User: A phenylalanine on one helix of this bacterial adenylate cyclase sits at the heart of a greasy patch of helix and strand. I want to understand how a 63-residue minibinder fits there.

Target sequence: MYEVELKFPLADVGQLRKQLEALGAVQHSVLPQSDRYFNHPVRDFAQTDEAFRIRKSGDSYRVTYKGPKLDTKSKTRREIEIPFGKAEGDDEKFAAMLVLLGFREARTVRKERTPFELEWEGRQLELALDNVAGLGNFLEIETIADEGERDEARDCILRLAARLQLNNSELRSYLQLLKERGSR

Starting binder: MSEKEVEERAEELARSLKEKGYDSDEVARRVEKEFKGLSPELFIRGLVAMFLELKEYDEEKKQ

Predicted complex (target, then binder):
């Protein structure tokens, strides 16, 4: 299974919210998210186009691996995400374990995510309106597809993006964007 | 290797780290050896199994 995703920078969050409401998207509670990225002890994930993180999302913690991008027109990647705890401090304990195993912590991405659900052209889509610290506002649109459906899933998302007047997708991760803005 | 086998090996590694105390270079070599060739999913499941075992080990020692 693959996560098929596109990301778009937003100039007018208010307009987007009105458009999503008019389309009947269902909004869920805003979630603070803190993503702590780690580099592998041997591989340089920036060089291999991989990502590995601990996500705190509200009161839950997950570990996520993202494989290299599979095409040049979307952020489609193999994604493995596993919950590991809910107790206060579990994220710090997991991070301490990773450091003992030789991983190196790199950068933290912080954002407030407003999730939406929308059925579009018979496909269930997840949308995320993100206010990303240091970057501003973005819309992510995603769905899950098997390998045989990836292209149709991407095209479905692109048609929704066109309906929302979004035409400049961003293929760089928030991590890469933050690195480029703050790097010397 | 099966998910159960990966979890068992990860749990054994976690206990060994608690009992013997390795420096970071030796720990990294042990993880590379134990998890070599695993798919990303099995690798991550091994890491979660290690975490849960380390957490359980600490709770047992407090008793």
């Amino acid at each position: 299974m693959y996560e098929v995703e596109l990301k778009f920078p937003l100039a007018d969050v208010g307009q987007l919210r009105k458009q999503l409401e008019a389309l009947g998207a269902v909004q869920h509670s805003v979630l603070p998210q803190s993503d702590r990225y780690f580099n592998h002890p041997v591989r340089d994930f920036a060089q291999t186009d991989e990502a590995f993180r601990i996500r705190k999302s509200g009161d839950s913690y997950r570990v996520t691996y993202k494989g290299p991008k599979l095409d040049t027109k979307s952020k489609t990647r193999r994604e493995i995400e596993i919950p590991f705890g809910k107790a206060e401090g579990d994220d710090e304990k997991f991070a301490a374990m990773l450091v003992l195993l030789g991983f190196r912590e790199a950068r933290t991405v912080r954002k407030e995510r407003t999730p939406f659900e929308l059925e579009w052209e018979g496909r269930q889509l997840e949308l995320a309106l993100d206010n990303v610290a240091g970057l501003g506002n973005f819309l992510e649109i995603e769905t899950i597809a098997d390998e045989g459906e990836r292209d149709e899933a991407r095209d479905c998302i692109l048609r929704l993006a066109a309906r929302l007047q979004l035409n400049n997708s961003e293929l760089r991760s928030y991590l890469q964007l933050l690195k480029e803005r703050g790097s010397r | 290797m099966s998910e159960k086998e990966v979890e068992e090996r990860a749990e054994e590694l976690a206990r060994s780290l608690k009992e013997k105390g390795y420096d970071s270079d030796e720990v990294a070599r042990r993880v590379e050896k134990e998890f070599k060739g695993l798919s990303p999913e099995l690798f991550i499941r091994g890491l979660v199994a290690m975490f849960l075992e380390l957490k359980e080990y600490d709770e047992e020692k407090k008793q």

Expert: That residue is the target's F94. The binder lays its third helix across the patch, with its second helix alongside. All structures and binding effects here are computed, not measured, and may be mistaken. Each step makes a substitution in the binder's parent sequence, the best design so far.

User: Does F51R gain or lose affinity compared with the parent sequence?

Expert: It loses a great deal of predicted affinity. F51, on the third helix, nestles among the target's F84, D90, K93, F94 and M97. Arginine yields no reliable complex, probably because it brings charge into a largely nonpolar pocket.

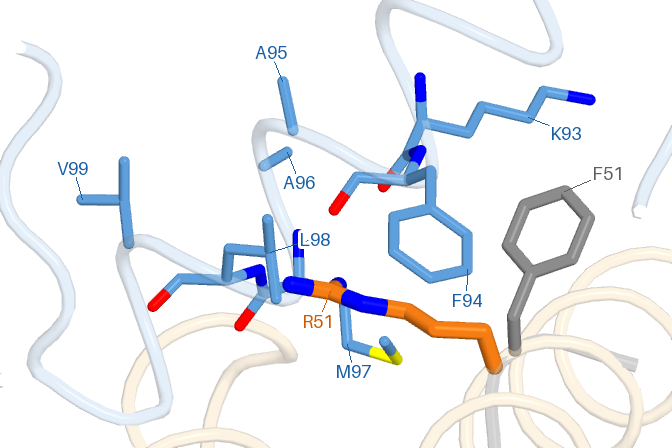
F51R overlaid on the parent's pose near target K93, F94 and M97, with the old side chain gray, the new one orange and target residues blue. In every panel, a dashed line is a polar contact in that particular model; the text goes by what most predictions agree on, which may be fewer bonds.

User: After E41R, does the binder bind more or less avidly?

Expert: Less avidly, the prediction suggests. E41, early in the third helix, rests against the target's I80, which arginine only grazes. The reversed charge may also sit poorly near the target's R78.

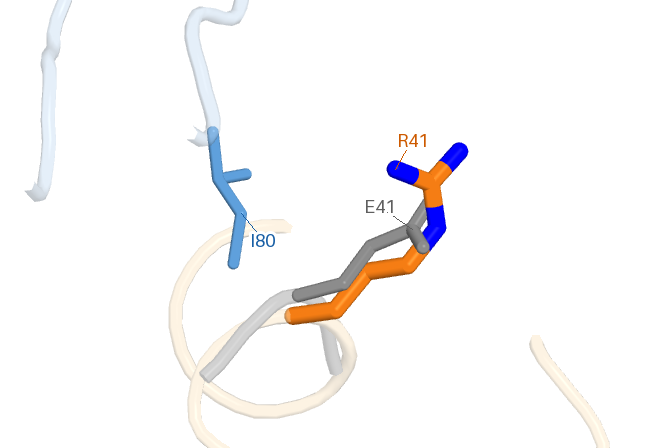
E41R beside target I80.

User: Could L47M cost the binder some of its grip?

Expert: Yes, the modelled grip loosens. L47, midway along the third helix, meets the target's F52, M97 and L98, whereas methionine lies against L101. Both are hydrophobic, so branched leucine presumably has the better shape.

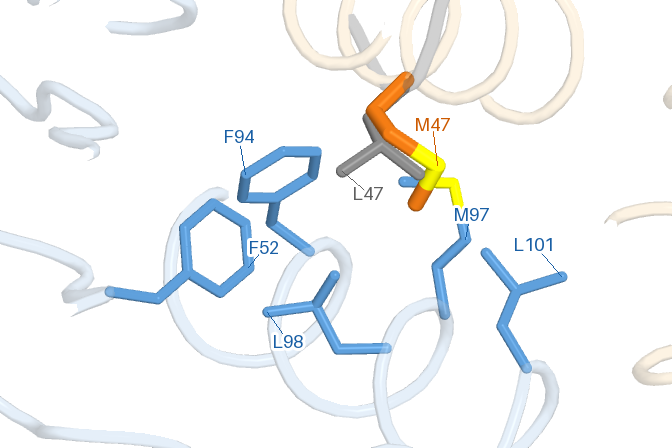
L47M among target F52, M97, L98 and L101.

User: Would V48D be expected to raise or lower binding?

Expert: Lower it sharply, most likely. V48, on the same helix, fits against the target's I82, F84 and F94. With aspartate, no dependable binding mode emerges; burying a carboxylate among these side chains is probably costly.

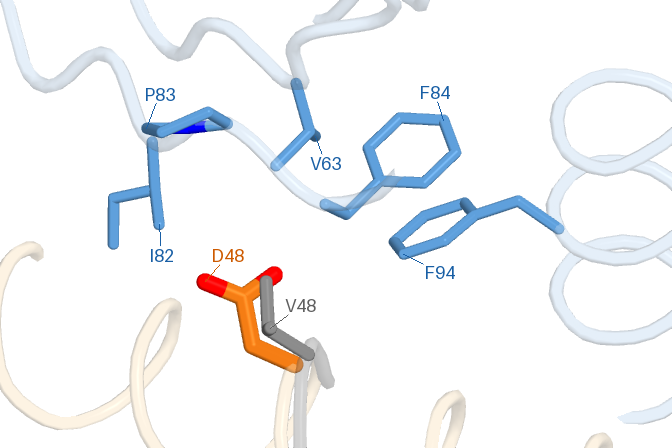
V48D overlaid on the parent's pose near target I82, F84 and F94.

User: Does L47Y gain or lose affinity?

Expert: Predicted affinity falls steeply. Leucine's fit against the target's F52, M97 and L98 gives way to an uncertain placement of the binder. Tyrosine's rigid ring and hydroxyl may be too much for this space.

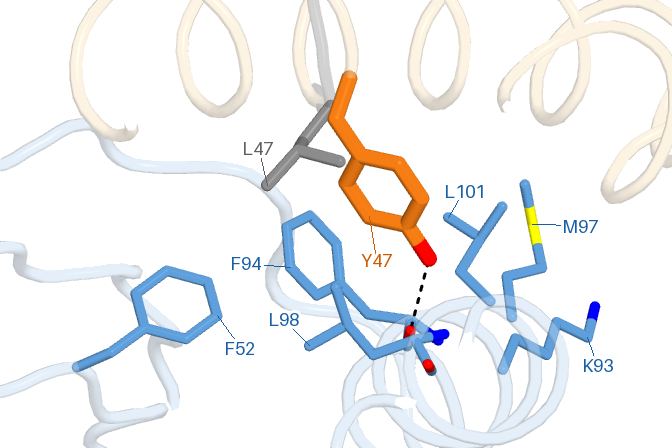
L47Y among target F52, M97, L98 and L101.

User: With V48F, is binding more or less avid?

Expert: Far less avid in the model, which finds no convincing complex. Phenylalanine is hydrophobic like valine, but probably too large for the hollow between the target's I82, F84 and F94.

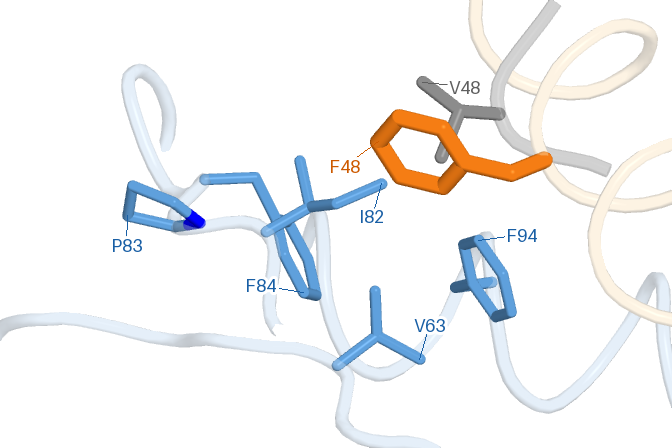
V48F near target I82, F84 and F94.

User: Could F51L weaken the grip?

Expert: Yes, the predicted grip loosens drastically, and the binder has no well-defined position. Leucine is nonpolar but apparently cannot replace a broad, flat ring against the target's F84, F94 and M97.

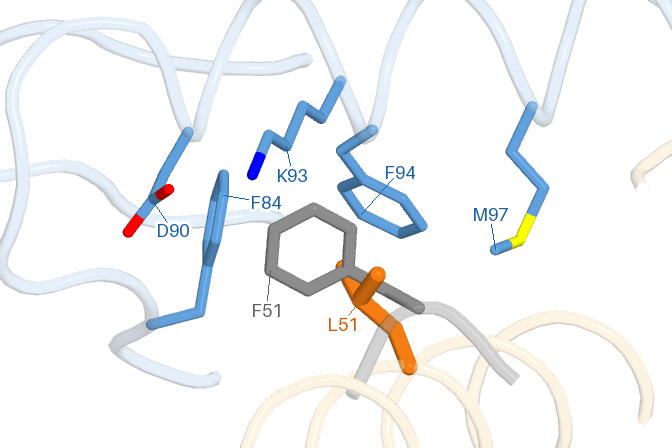
F51L among target F84, D90, K93, F94 and M97.

User: Should V48A raise or lower binding?

Expert: It is expected to lower it greatly, with no trustworthy complex. Alanine probably leaves a gap where valine meets the target's I82, F84 and F94. Taken with aspartate and phenylalanine, this suggests that both size and nonpolar character matter here.

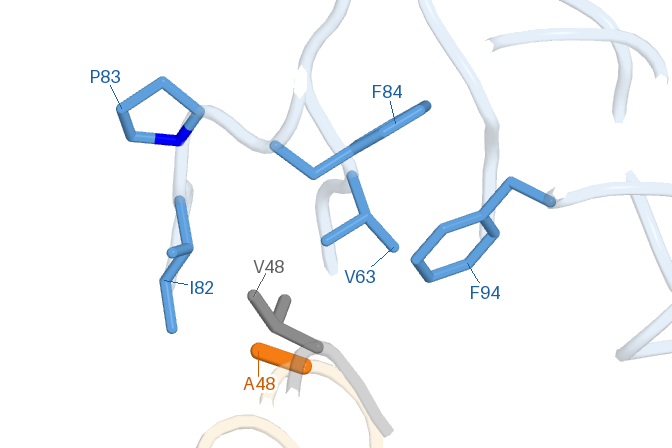
V48A overlaid on the parent's pose near target I82, F84 and F94.

User: Does K36F gain or lose affinity?

Expert: It gains predicted affinity. K36, on the second helix, has no lasting contact with the target, but phenylalanine reaches the target's H40, P41 and F103. The binder's E32 also meets the target's V42. The ring seems to extend the interface over surface that suits aromatic packing, and K36F joins the parent sequence.

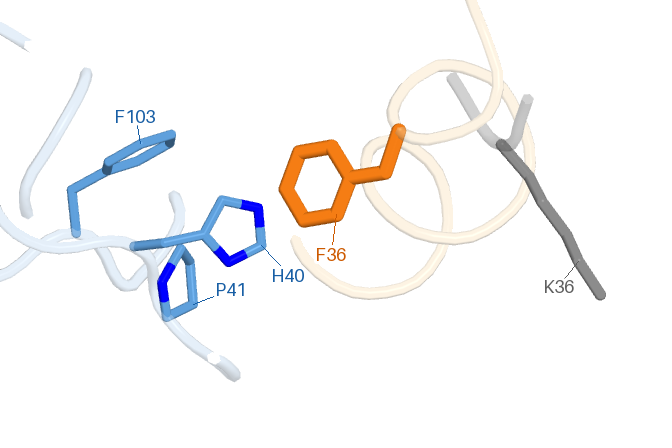
K36F beside target H40, P41 and F103.

User: After R45Y, does this new parent bind more or less avidly?

Expert: Less avidly, by the prediction. R45, on the third helix, lies along the target's I82, while tyrosine only brushes it. The binder's E41 gains a salt bridge to the target's R78, apparently too little compensation. Arginine's flexible stem may follow this strand better than a ring.

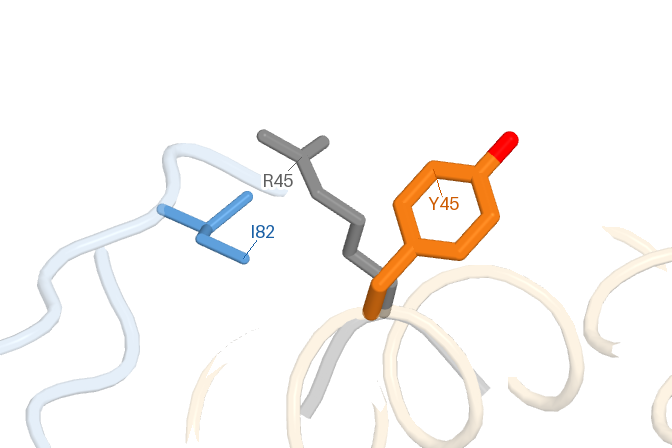
R45Y beside target I82.

User: Could F43D cost some grip?

Expert: Yes, much of the computed grip goes. The binder's F43, on the third helix, leans on the target's F103. Aspartate leaves the complex unresolved, plausibly because a short, charged group cannot replace that aromatic contact.

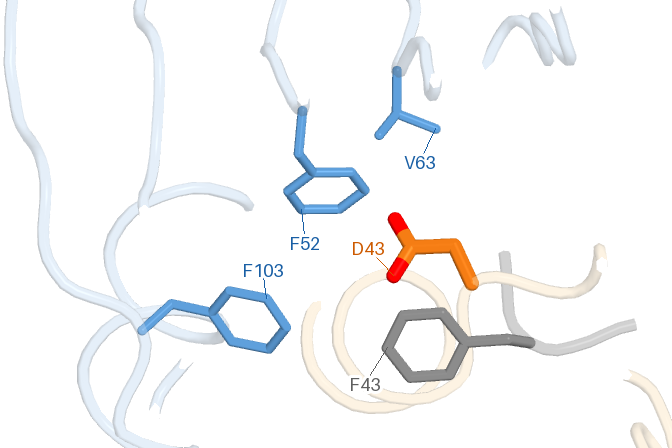
F43D overlaid on the parent's pose near target F52, V63 and F103.

User: Would F36V raise or lower binding?

Expert: Lower it, according to the prediction. Valine keeps no stable hold on the target's H40, P41 or F103. Since lysine makes no steady contact either, this position seems to need both reach and a broad nonpolar face.

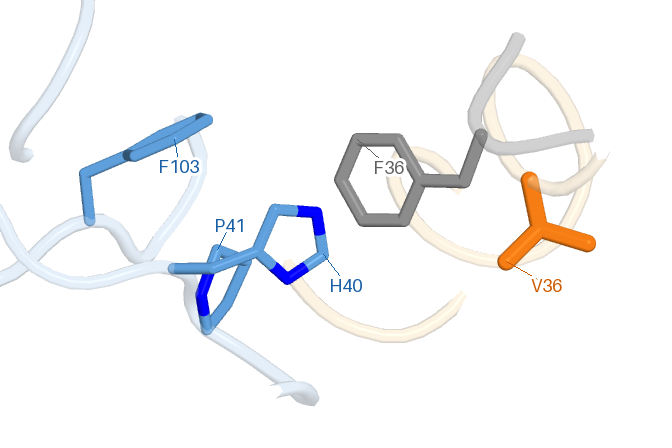
F36V near target H40, P41 and F103.

User: Does S24M gain or lose affinity?

Expert: It is predicted to lose affinity. On the second helix, serine and methionine both touch the target's L100, so the larger side chain finds no new partner. Meanwhile the binder's L47 loses the target's F52, hinting that the extra bulk disturbs the central fit.

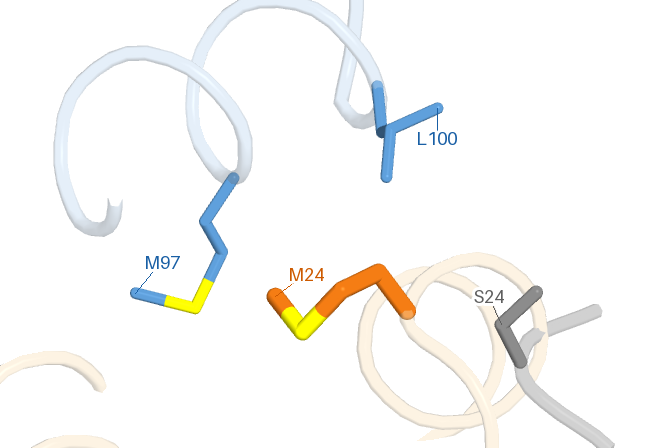
S24M near target M97 and L100, with the parent laid onto the new pose.

User: After F51E, is binding more or less avid?

Expert: Much less avid, the model suggests, with no credible placement. Glutamate removes the ring from the target's F84, F94 and M97 and would put negative charge near its D90. Neither sign of charge seems to suit this pocket.

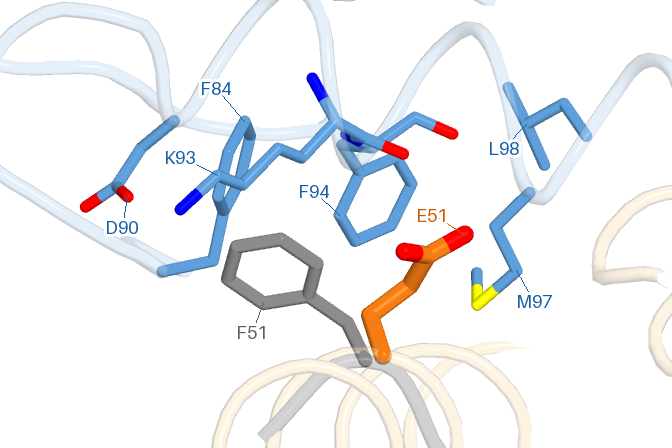
F51E overlaid on the parent's pose near target F84, D90, F94 and M97.

User: Could F51Q loosen the grip?

Expert: Yes, severely in the prediction, and the pose is uncertain. Glutamine is neutral, so charge cannot be the whole story. What every replacement tried here lacks is an aromatic ring to set against the target's F84 and F94.

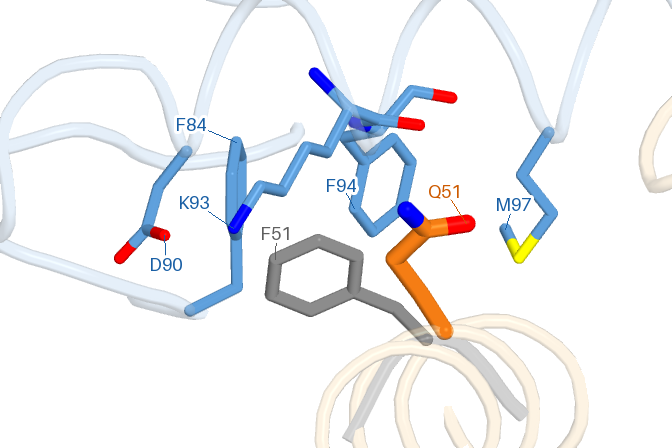
F51Q overlaid on the parent's pose near target F84, F94 and M97.

User: Would E41L raise or lower binding?

Expert: It is expected to lower it substantially, leaving no reliable complex. Leucine might seem a natural partner for the target's I80, so that contact does not explain the result. Both leucine and arginine remove a negative charge near the target's R78, which may matter.

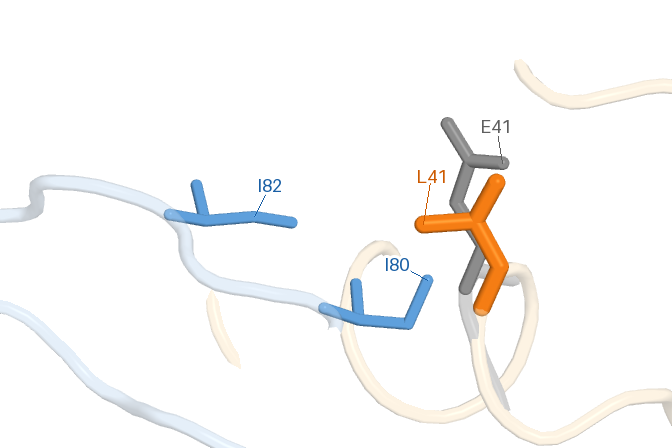
E41L overlaid on the parent's pose near target I80 and I82.

User: Does L52F gain or lose affinity?

Expert: It loses heavily in predicted affinity. L52, on the third helix, skims the target's F84; phenylalanine presses against it, and the binder shifts. The binder's D25, E32 and E41 pick up the target's L100, L101 and R78, respectively, while V31 leaves L101, E32 leaves V42 and F36 leaves H40. These exchanges do not explain so large a drop, but a closer local contact need not improve the whole.

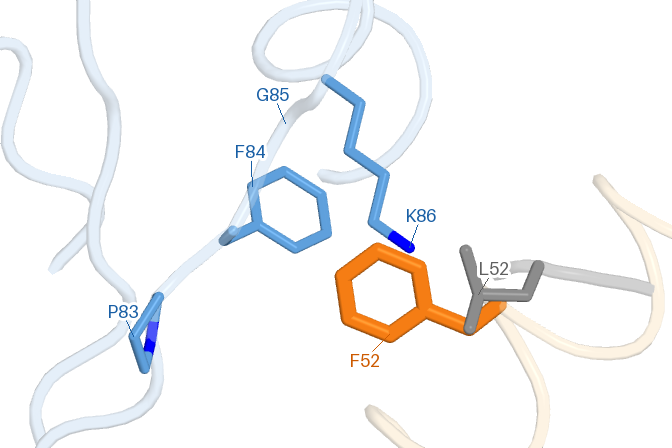
L52F near target P83, F84, G85 and K86.

User: After K33A, does the binder bind more or less avidly?

Expert: More avidly, the prediction indicates, and K33A is kept. Neither lysine nor alanine at this second-helix position steadily touches the target, yet the pose shifts. The binder's D25, E32 and I44 make added contact with the target's L100, L101 and F52, respectively, while V31 leaves L101, E32 leaves V42 and F36 leaves H40.

L52F produces many of the same changes, so they hardly explain the gain. The effect is presumably indirect, perhaps through alanine's preference for helices.

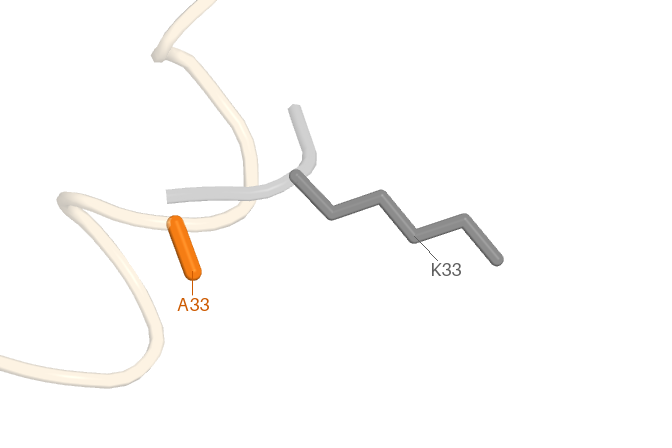
K33A with the parent laid onto the new pose and no target residue close enough to draw.

User: Which design comes out best overall?

Expert: The one carrying K36F and K33A, which is predicted to bind far better than the starting binder, with a confidently modelled interface.

Final binder: MSEKEVEERAEELARSLKEKGYDSDEVARRVEAEFFGLSPELFIRGLVAMFLELKEYDEEKKQ

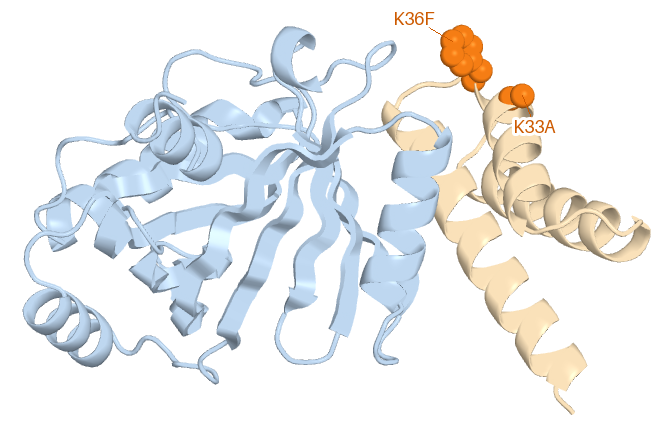
The final complex, with the target pale blue, the binder pale orange and the K33A and K36F side chains as orange spheres.

User: What does this target want from a binder?

Expert: The predictions favor a closely fitted hydrophobic face on the third helix. They call for an aromatic ring at binder position 51 against the target's F84, F94 and M97, a valine-sized group at 48 against I82 and F94, leucine at 47, and phenylalanine at 43 against F103. The binder's P40 and I44 cover the target's Y65, and K55 forms a salt bridge with D90, though no substitution tests these.

At the edge, they favor the binder's E41 and R45 along the target's I80 and I82. On the second helix, they prefer alanine at 33 and phenylalanine at 36, which in the final pose touches the target's V42 and makes a backbone hydrogen bond with its R43.

They argue against charge at binder positions 43, 48 and 51, against shrinking or enlarging V48, against a longer or bulkier side chain at 47, and against extra bulk at 24 and 52. Shape appears to matter here as much as hydrophobicity.